Editing a minibinder against an alpha/beta hydrolase

The target is an alpha/beta hydrolase: MTRDDTLAGVQSRTIETDRLETHVLESGGASADGDGNGSEPRDAGDEPVVFLHGNVSSSRFFEDVLADLPNRYYAVAPDLRGYGDTETKPVDATNGLGDFEADLRALLPELDLEPPVTLVGWSNGGGVAMRYAIDNPEAVRRLVLVNPLSPYGFGGTKDLEGTPCFDDYAGSGGGIGNDEFVAGLADRDRGEEGEASPRKILRTYYVDPTHEFDEEREESYLTGMLDTATGEANYPGSAVQSDNWPGVAPGETGVNNAISPKYCDLSTITEIDPEEKPPVLWIRGDSDQIVSNESLFDLGTLGRMGQIPDWPGEDVFPPQPMVDQTRAVLEEYADAGGEFEEVVFDNTGHAPHVEVPTEFMSELEGKLE

The starting binder, our initial baseline, is: SFKLIILKAAYELVKEYNGSDDIEFLGSDEEDYTDDEKVYYFYWRLEDDNEIEVEVYVNDDFEMEIYIYDLNN

Here is the predicted structure of the unmutated complex.
């Protein structure tokens, strides 16, 4: 469970909670200080920073950030249930992201972290961060959302209010995934021969495709993908048949159902009491093809582009406007007493913290003060 | 695959060429061009009923050259 191959300054450990055995990467603070000079990082005005990874990934995608953060910050990146080196437990999607949020809430006391904390949520981890803030607004000092999941989830919605394309939410959930990709994860395929091989998906979609990985870092990110638990209980999750296009609707288990608009509505973040609304930093890459107003993982987009048969048309199943949905919710958040800042990186894809680490760190550190 | 990324790049250019997203995809083809280049052919019908062919030459470094041909001229 623990790793002995981490970057300098990053430690791996396993924490028992009453919910599951959780693997974390951590850096800085008392664990990194070593000399105990009589000052805690929090005594110096720094806050704990918690990094939450996305789907089909792990804390390995934050290892570089943890290694580069100044030691005055205590940073921790847990592996979520079914990912990385954390114990695999089923996801009850009928609670939306609730299992992930509850796991995080159980973890923080075991790390001796007293709220408030800063949450940095990437992709689905952005959804988990938002869910945590909704349920525990007093515990969050700041939200940093990095190409976050739309507040209305992933797939099957058609406007700025998150209206479902079909009443049964067909076109979202566990049945939408790519079976070849799931098989590649289950087989721990490190090759690049299949169109949906995990390595090709990493190189093509997790980053701008022009990004050049350091070889050792690429292998670590790929390991983080391959550690994903596959199946109906985890990734992609279960599905049911539907009479609506594309023939499947969300099941009740697994992560892709937990982010379906059937069970996931994070727009309620605007309802946090004004004095408890954490400030939001929203970072996105302008070439992100996963969280986009025209996502290449969205059936509405693929239908409009002529890539899947029997698409029911623009009026029924348009591209999900994921970025505009996030902006609309954050604008309402601000109108209701909150605040946010949107930062867009040029020529940057789904993982700015991997692609442009200097620029990412500059924005992050600017807010941690 | 890279084909979807390449198609997306062509699609964005065609939307700009047409002036709106009211365009209809008609089909695609591809072939090996050199040892390290492929060419993709994409076809659209525009809002004004013109049909176009988009050719995308792409190498292993993901460098693309994109050409648009009006099939009605």
């Amino acid at each position: 469970m623990t790793r002995d191959d981490t970057l300098a300054g990053v430690q791996s450990r396993t924490i028992e909670t009453d919910r599951l055995e959780t693997h974390v990467l951590e850096s800085g603070g008392a664990s990194a200080d070593g000399d105990g000079n009589g000052s805690e990082p929090r005594d110096a005005g720094d806050e704990p920073v918690v990094f939450l990874h996305g789907n089909v990934s792990s804390s390995r995608f934050f290892e570089d950030v943890l290694a580069d953060l100044p030691n005055r910050y205590y940073a921790v990146a847990p592996d979520l249930r079914g990912y990385g080196d954390t114990e695999t437990k089923p996801v009850d999607a009928t609670n939306g992201l609730g299992d992930f949020e509850a796991d995080l809430r159980a973890l923080l006391p075991e790390l001796d972290l007293e709220p408030p904390v800063t949450l940095v949520g990437w992709s689905n981890g952005g959804g988990v961060a938002m869910r945590y803030a909704i349920d525990n607004p007093e515990a969050v000092r700041r939200l940093v959302l990095v190409n976050p999941l739309s507040p209305y989830g992933f797939g099957g919605t058609k406007d700025l209010e998150g209206t479902p394309c079909f009443d049964d939410y067909a076109g979202s959930g566990g049945g939408i995934g790519n079976d070849e990709f799931v098989a590649g994860l289950a087989d721990r395929d490190r090759g690049e021969e299949g169109e949906a091989s995990p390595r090709k998906i990493l190189r093509t979609y997790y980053v701008d495709p022009t990004h050049e990985f350091d070889e050792e870092r690429e292998e670590s990110y790929l390991t983080g993908m391959l550690d994903t638990a596959t199946g109906e209980a985890n990734y992609p999750g279960s599905a049911v048949q539907s009479d609506n296009w594309p023939g499947v609707a969300p099941g009740e288990t697994g992560v892709n159902n937990a982010i379906s608009p059937k069970y996931c509505d994070l727009s309620t973040i605007t309802e946090i009491d004004p004095e408890e609304k954490p400030p939001v930093l929203w970072i996105r890459g302008d070439s992100d093809q996963i969280v986009s107003n025209e996502s290449l993982f969205d059936l509405g987009t693929l239908g409009r582009m002529g890539q899947i048969p029997d698409w029911p048309g623009e009026d029924v199943f348009p591209p999900q406007p994921m970025v505009d949905q996030t902006r609309a919710v954050l604008e309402e958040y601000a109108d209701a007493g909150g605040e946010f800042e949107e930062v867009v990186f040029d020529n940057t894809g789904h993982a700015p913290h991997v692609e442009v680490p200097t620029e990412f760190m500059s924005e992050l550190e600017g807010k941690l003060e | 695959s890279f084909k979807l990324i390449i198609l997306k790049a062509a699609y964005e250019l065609v939307k700009e060429y047409n002036g709106s997203d009211d365009i209809e995809f008609l089909g695609s083809d591809e072939e090996d061009y050199t040892d390290d280049e492929k060419v993709y052919y994409f076809y659209w019908r525009l809002e004004d009923d013109n049909e176009i062919e988009v050719e995308v030459y792409v190498n292993d470094d993901f460098e693309m050259e994109i050409y648009i041909y009006d099939l009605n001229n």

Every structure and every effect of an edit here is inferred by computation, not measured.

What is the expected effect of L7M+K8R on binding?

Result: Probably much weaker binding, so the baseline stays. In the binder's first helix, Leu7 rests against target Met305 and Gln307, while Lys8 hydrogen-bonds to target Gln289 and the Glu294 backbone. The candidate cannot be placed reliably on the target. Arginine keeps the charge but may not fit where lysine does, though either edit could be responsible.

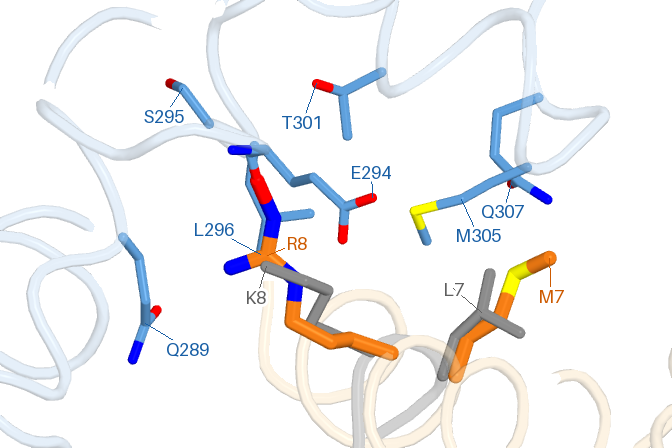
L7M+K8R is shown with old side chains in gray, new ones in orange and target residues, including Gln289, Glu294 and Met305, in blue. Here and below, any dashes link polar atoms that lie close in one sampled model; only those that persist from model to model count as bonds in the text.

Is K8N+D21N predicted to outperform the baseline?

Result: No, it underperforms badly and is dropped. Again no dependable bound arrangement emerges. Asparagine is neutral and shorter than binder Lys8, and in place of binder Asp21 it cannot keep that loop residue's salt bridge to target Arg304. Either loss could matter.

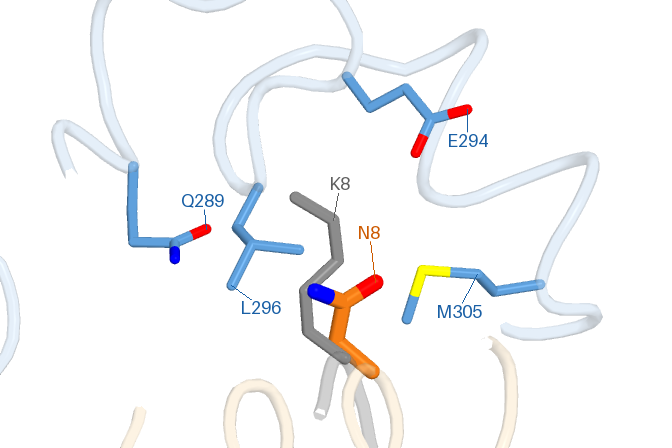
K8N is shown beside target Gln289, Glu294, Leu296 and Met305.

Does F2E raise, lower or preserve predicted binding?

Result: It raises it, and this candidate becomes the baseline. Binder Phe2, at the start of the helix, lies against target Thr204 and Pro209, whereas Glu2 only grazes target Lys200 and Thr204. The gain comes despite less packing, perhaps because an acid suits the neighborhood of that lysine. Binder Leu4 also picks up target Leu296, while binder Asp61 comes close to the like-charged target Glu212.

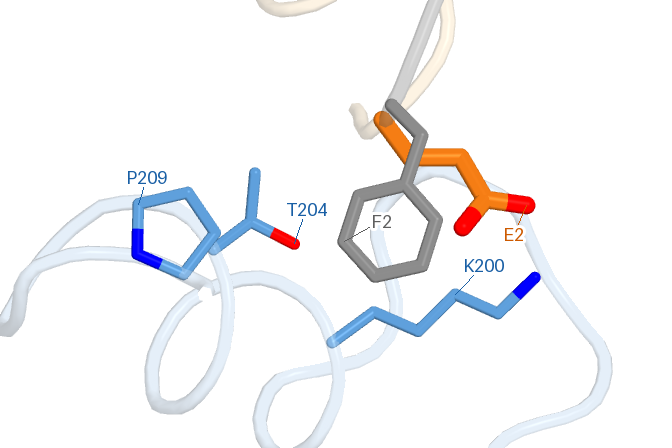
F2E is shown beside target Lys200, Thr204 and Pro209.

Can you tell how predicted binding shifts, if at all, with D21Y?

Result: It hardly shifts, and the baseline keeps Asp21. The binder loop trades its salt bridge with target Arg304 for a tyrosine leaning on the same residue. Aromatic rings pair well with arginine, so one contact may compensate for the other.

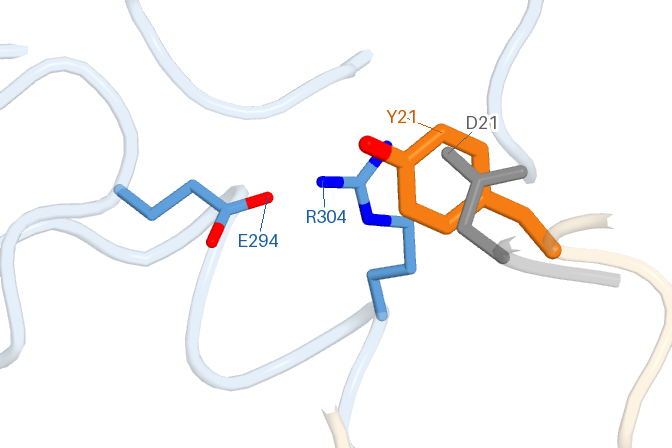
D21Y is shown beside target Glu294 and Arg304.

Does L7I damage binding to the target?

Result: It doesn't; predicted binding is stable, and the baseline keeps Leu7. Both side chains reach from the helix to target Met305 and Gln307, while binder Leu4 exchanges target Leu296 for Gln307. This patch seems to accept either shape of aliphatic side chain at position 7.

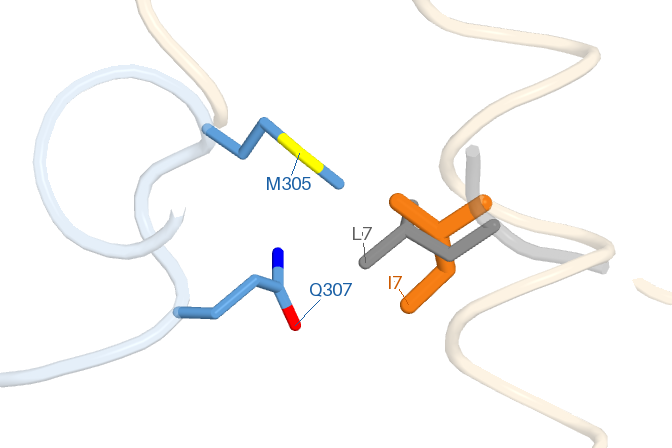
L7I is shown beside target Met305 and Gln307.

What binding outcome should we expect from E2Q+K8E?

Result: Probably greatly diminished binding, and neither edit is kept. The candidate has no trustworthy placement, so we cannot inspect its contacts. Reversing the charge of binder Lys8 would remove a hydrogen-bond donor and put an acid beside target Glu294. That is a plausible cause, although neutralizing binder Glu2 may contribute.

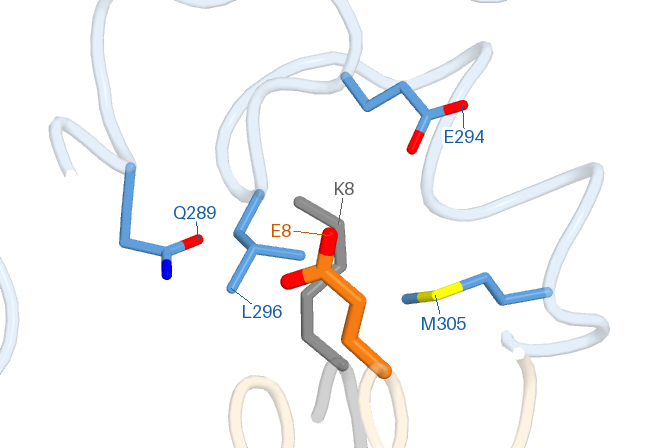
K8E is shown beside target Gln289, Glu294, Leu296 and Met305.

Does L4I+F25L outperform the baseline at binding?

Result: No, it is predicted to do far worse and is set aside. In the helix, binder Leu4 touches target Leu296 and Leu302, and Ile4 adds target Tyr205, Met305 and Gln307. On the binder's first strand, Phe25 sits against target Gly306, but Leu25 merely brushes Met305 and Gln307. Touching more residues is no guarantee of a better fit. The altered branching or the missing ring could be the cost.

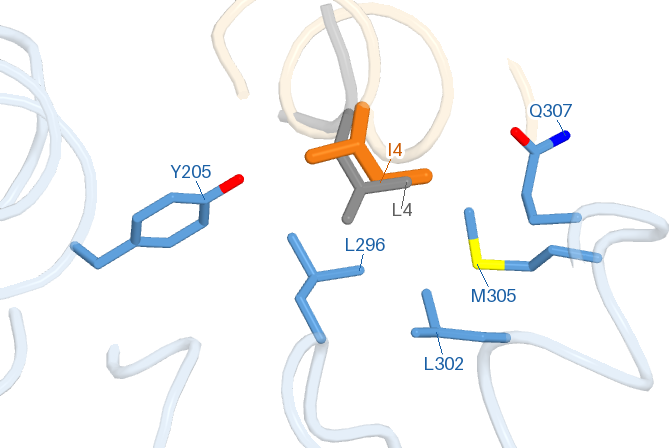
L4I is shown among target Tyr205, Leu296, Leu302, Met305 and Gln307.

Would you say L4F raises, lowers or preserves binding?

Result: It lowers predicted binding sharply, so Leu4 stays. Binder Phe4 keeps target Leu296 but exchanges Leu302 for Gln307. Two salt bridges disappear, binder Lys15 to target Glu294 and binder Asp21 to target Arg304, while new contacts form with target Pro209 and Thr210. The bulky ring may be nudging the whole binder out of position.

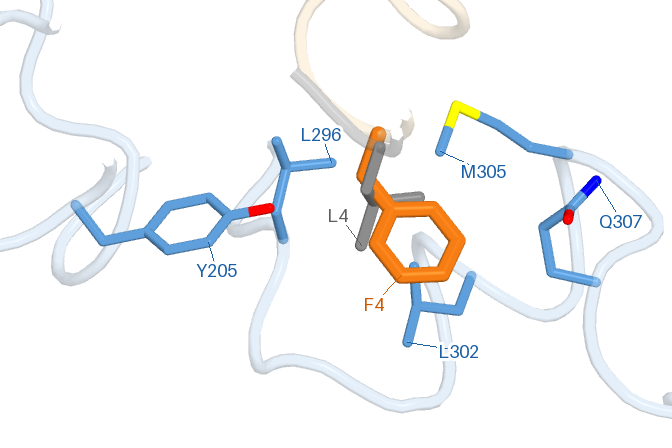
L4F is shown among target Tyr205, Leu296, Leu302, Met305 and Gln307.

How does binding shift, if at all, with I5V+D61H?

Result: It shifts upward in the prediction, and both edits join the baseline. In the helix, the smaller Val5 retains target Thr204 and Tyr205 but gives up Gln289 and Leu296. In a binder loop, His61 hydrogen-bonds to target Glu212, where Asp61 offered a like charge, and neighboring binder Phe62 gains target Thr210. Relief of repulsion is an appealing explanation, but neither edit is tested alone.

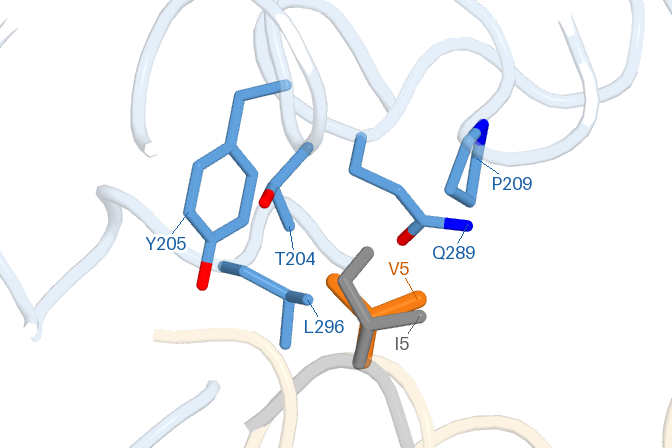
I5V is shown among target Thr204, Tyr205, Pro209, Gln289 and Leu296.

Does S1K+L7H harm binding?

Result: It does; predicted binding suffers, and the baseline stands. At the binder's N-terminus, Ser1 touches target Glu195 and makes a backbone hydrogen bond with target Tyr205. Lys1 loses that bond and only skims target Glu195 and Lys200. Binder His7 keeps leucine's partners and adds a hydrogen bond to target Gln307. The loosened terminus may be responsible, or a polar ring may suit target Met305 less well.

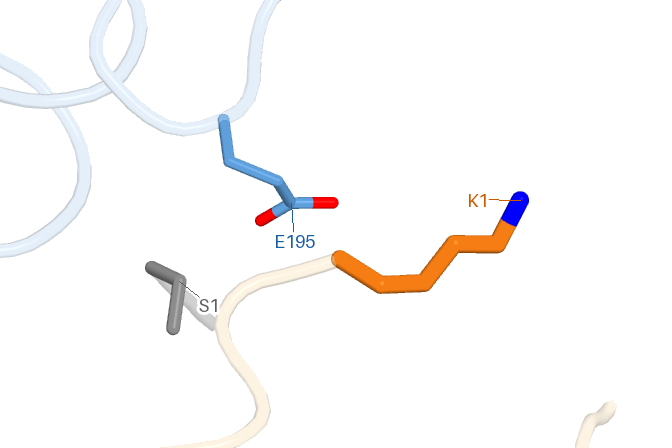
S1K is shown near target Glu195, with the old binder laid onto the new pose.

What is the expected outcome for binding of S1M+K8S?

Result: Probably diminished binding, so the pair is dropped. Binder Met1 keeps the backbone bond to target Tyr205 and spreads across Glu195, Ala196, Ile201 and Tyr205. Binder Ser8 touches only target Leu296, losing lysine's hydrogen bonds and its contact with target Met305. The losses at position 8 plausibly outweigh anything methionine adds.

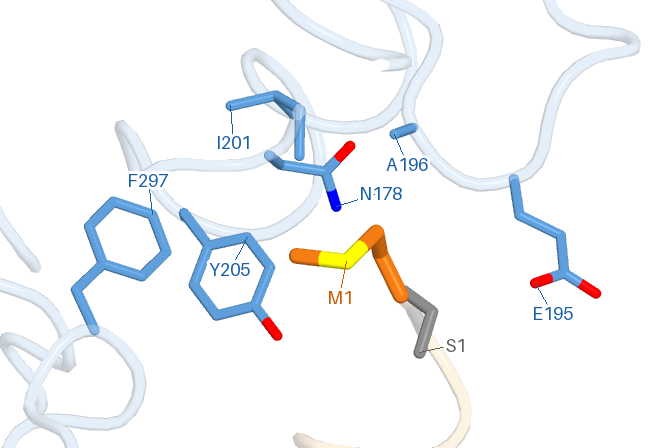
S1M is shown among target residues including Glu195, Ala196, Ile201 and Tyr205.

Is H61K predicted to bind better than the baseline?

Result: No, they perform alike, and His61 stays. Binder Lys61 gives up the hydrogen bond to target Glu212 and makes only glancing contact with Pro209, Thr210 and Glu212. That bond therefore seems dispensable. What histidine and lysine share is that neither brings a negative charge to the target's glutamate.

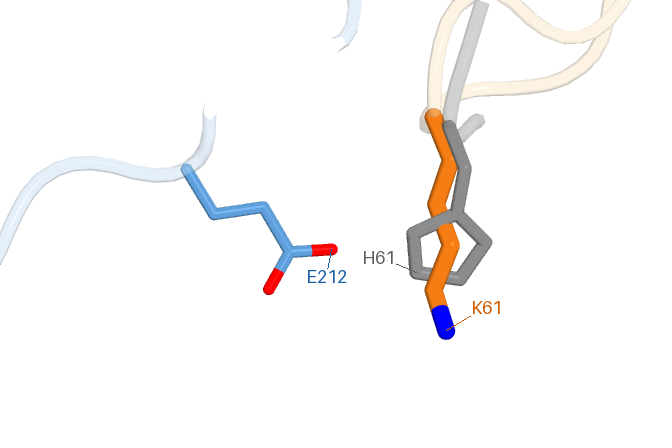
H61K is shown beside target Glu212.

Does K8E+D21S raise, lower or preserve binding?

Result: It lowers predicted binding greatly and is not kept. No convincing complex emerges. Binder Glu8 would face target Glu294, and binder Ser21 cannot form a salt bridge with target Arg304. Since D21Y loses that bridge harmlessly, suspicion falls on position 8, though serine also lacks tyrosine's ring.

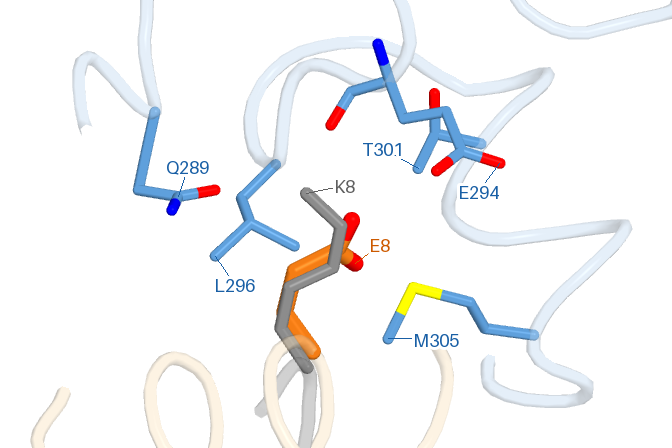
K8E is shown near target Gln289, Glu294 and Leu296, with the candidate laid onto the earlier design's pose.

Can you say how binding shifts, if at all, with S1M+E12D?

Result: It is predicted to shift upward, and both edits are kept. Compared with serine, binder Met1 adds packing against target Ala196, Ile201 and Tyr205, plus a backbone hydrogen bond with Glu195. In the helix, Asp12 is shorter than Glu12 but remains near the like-charged target Glu294. Binder Lys8 trades its hydrogen bonds for a salt bridge with that glutamate, and binder Val5 reaches target Leu296. Fuller terminal packing and rearranged charges may both help, and we cannot divide the credit.

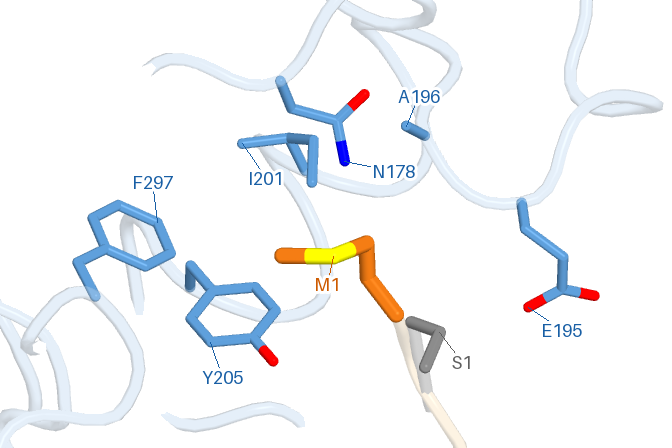
S1M is shown with nearby target residues, including Glu195, Ala196, Ile201 and Tyr205.

The best design carries S1M+F2E+I5V+E12D+D61H and is predicted to bind far better than the start, with a confidently modelled interface: MEKLVILKAAYDLVKEYNGSDDIEFLGSDEEDYTDDEKVYYFYWRLEDDNEIEVEVYVNDHFEMEIYIYDLNN

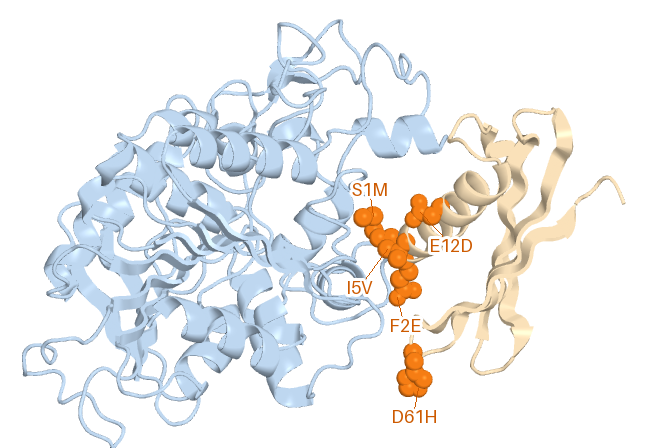
The whole complex is shown with the target in pale blue, the binder in pale orange and side chains that differ from the start as orange spheres.

So what does this target want from a binder? The predictions favor a helix that lays modest aliphatic side chains on it: Leu4 against target Leu296 and Leu302, Val5 against target Thr204 and Tyr205, and leucine or isoleucine at position 7 against target Met305 and Gln307. They also favor keeping binder Lys8 near target Glu294. Every candidate that replaces it fares worse, although each carries another edit too.

Around that core, the predictions prefer glutamate to phenylalanine at binder position 2, near target Lys200, and accept aspartate or tyrosine at position 21, beside target Arg304. Less certainly, because the gains come from paired edits, they favor binder Met1 reaching target Ile201 and Tyr205, aspartate at position 12, and histidine or lysine at position 61 facing target Glu212. They argue against phenylalanine at binder position 4, the combination L4I+F25L, the combination S1K+L7H, and a short or acidic side chain at position 8.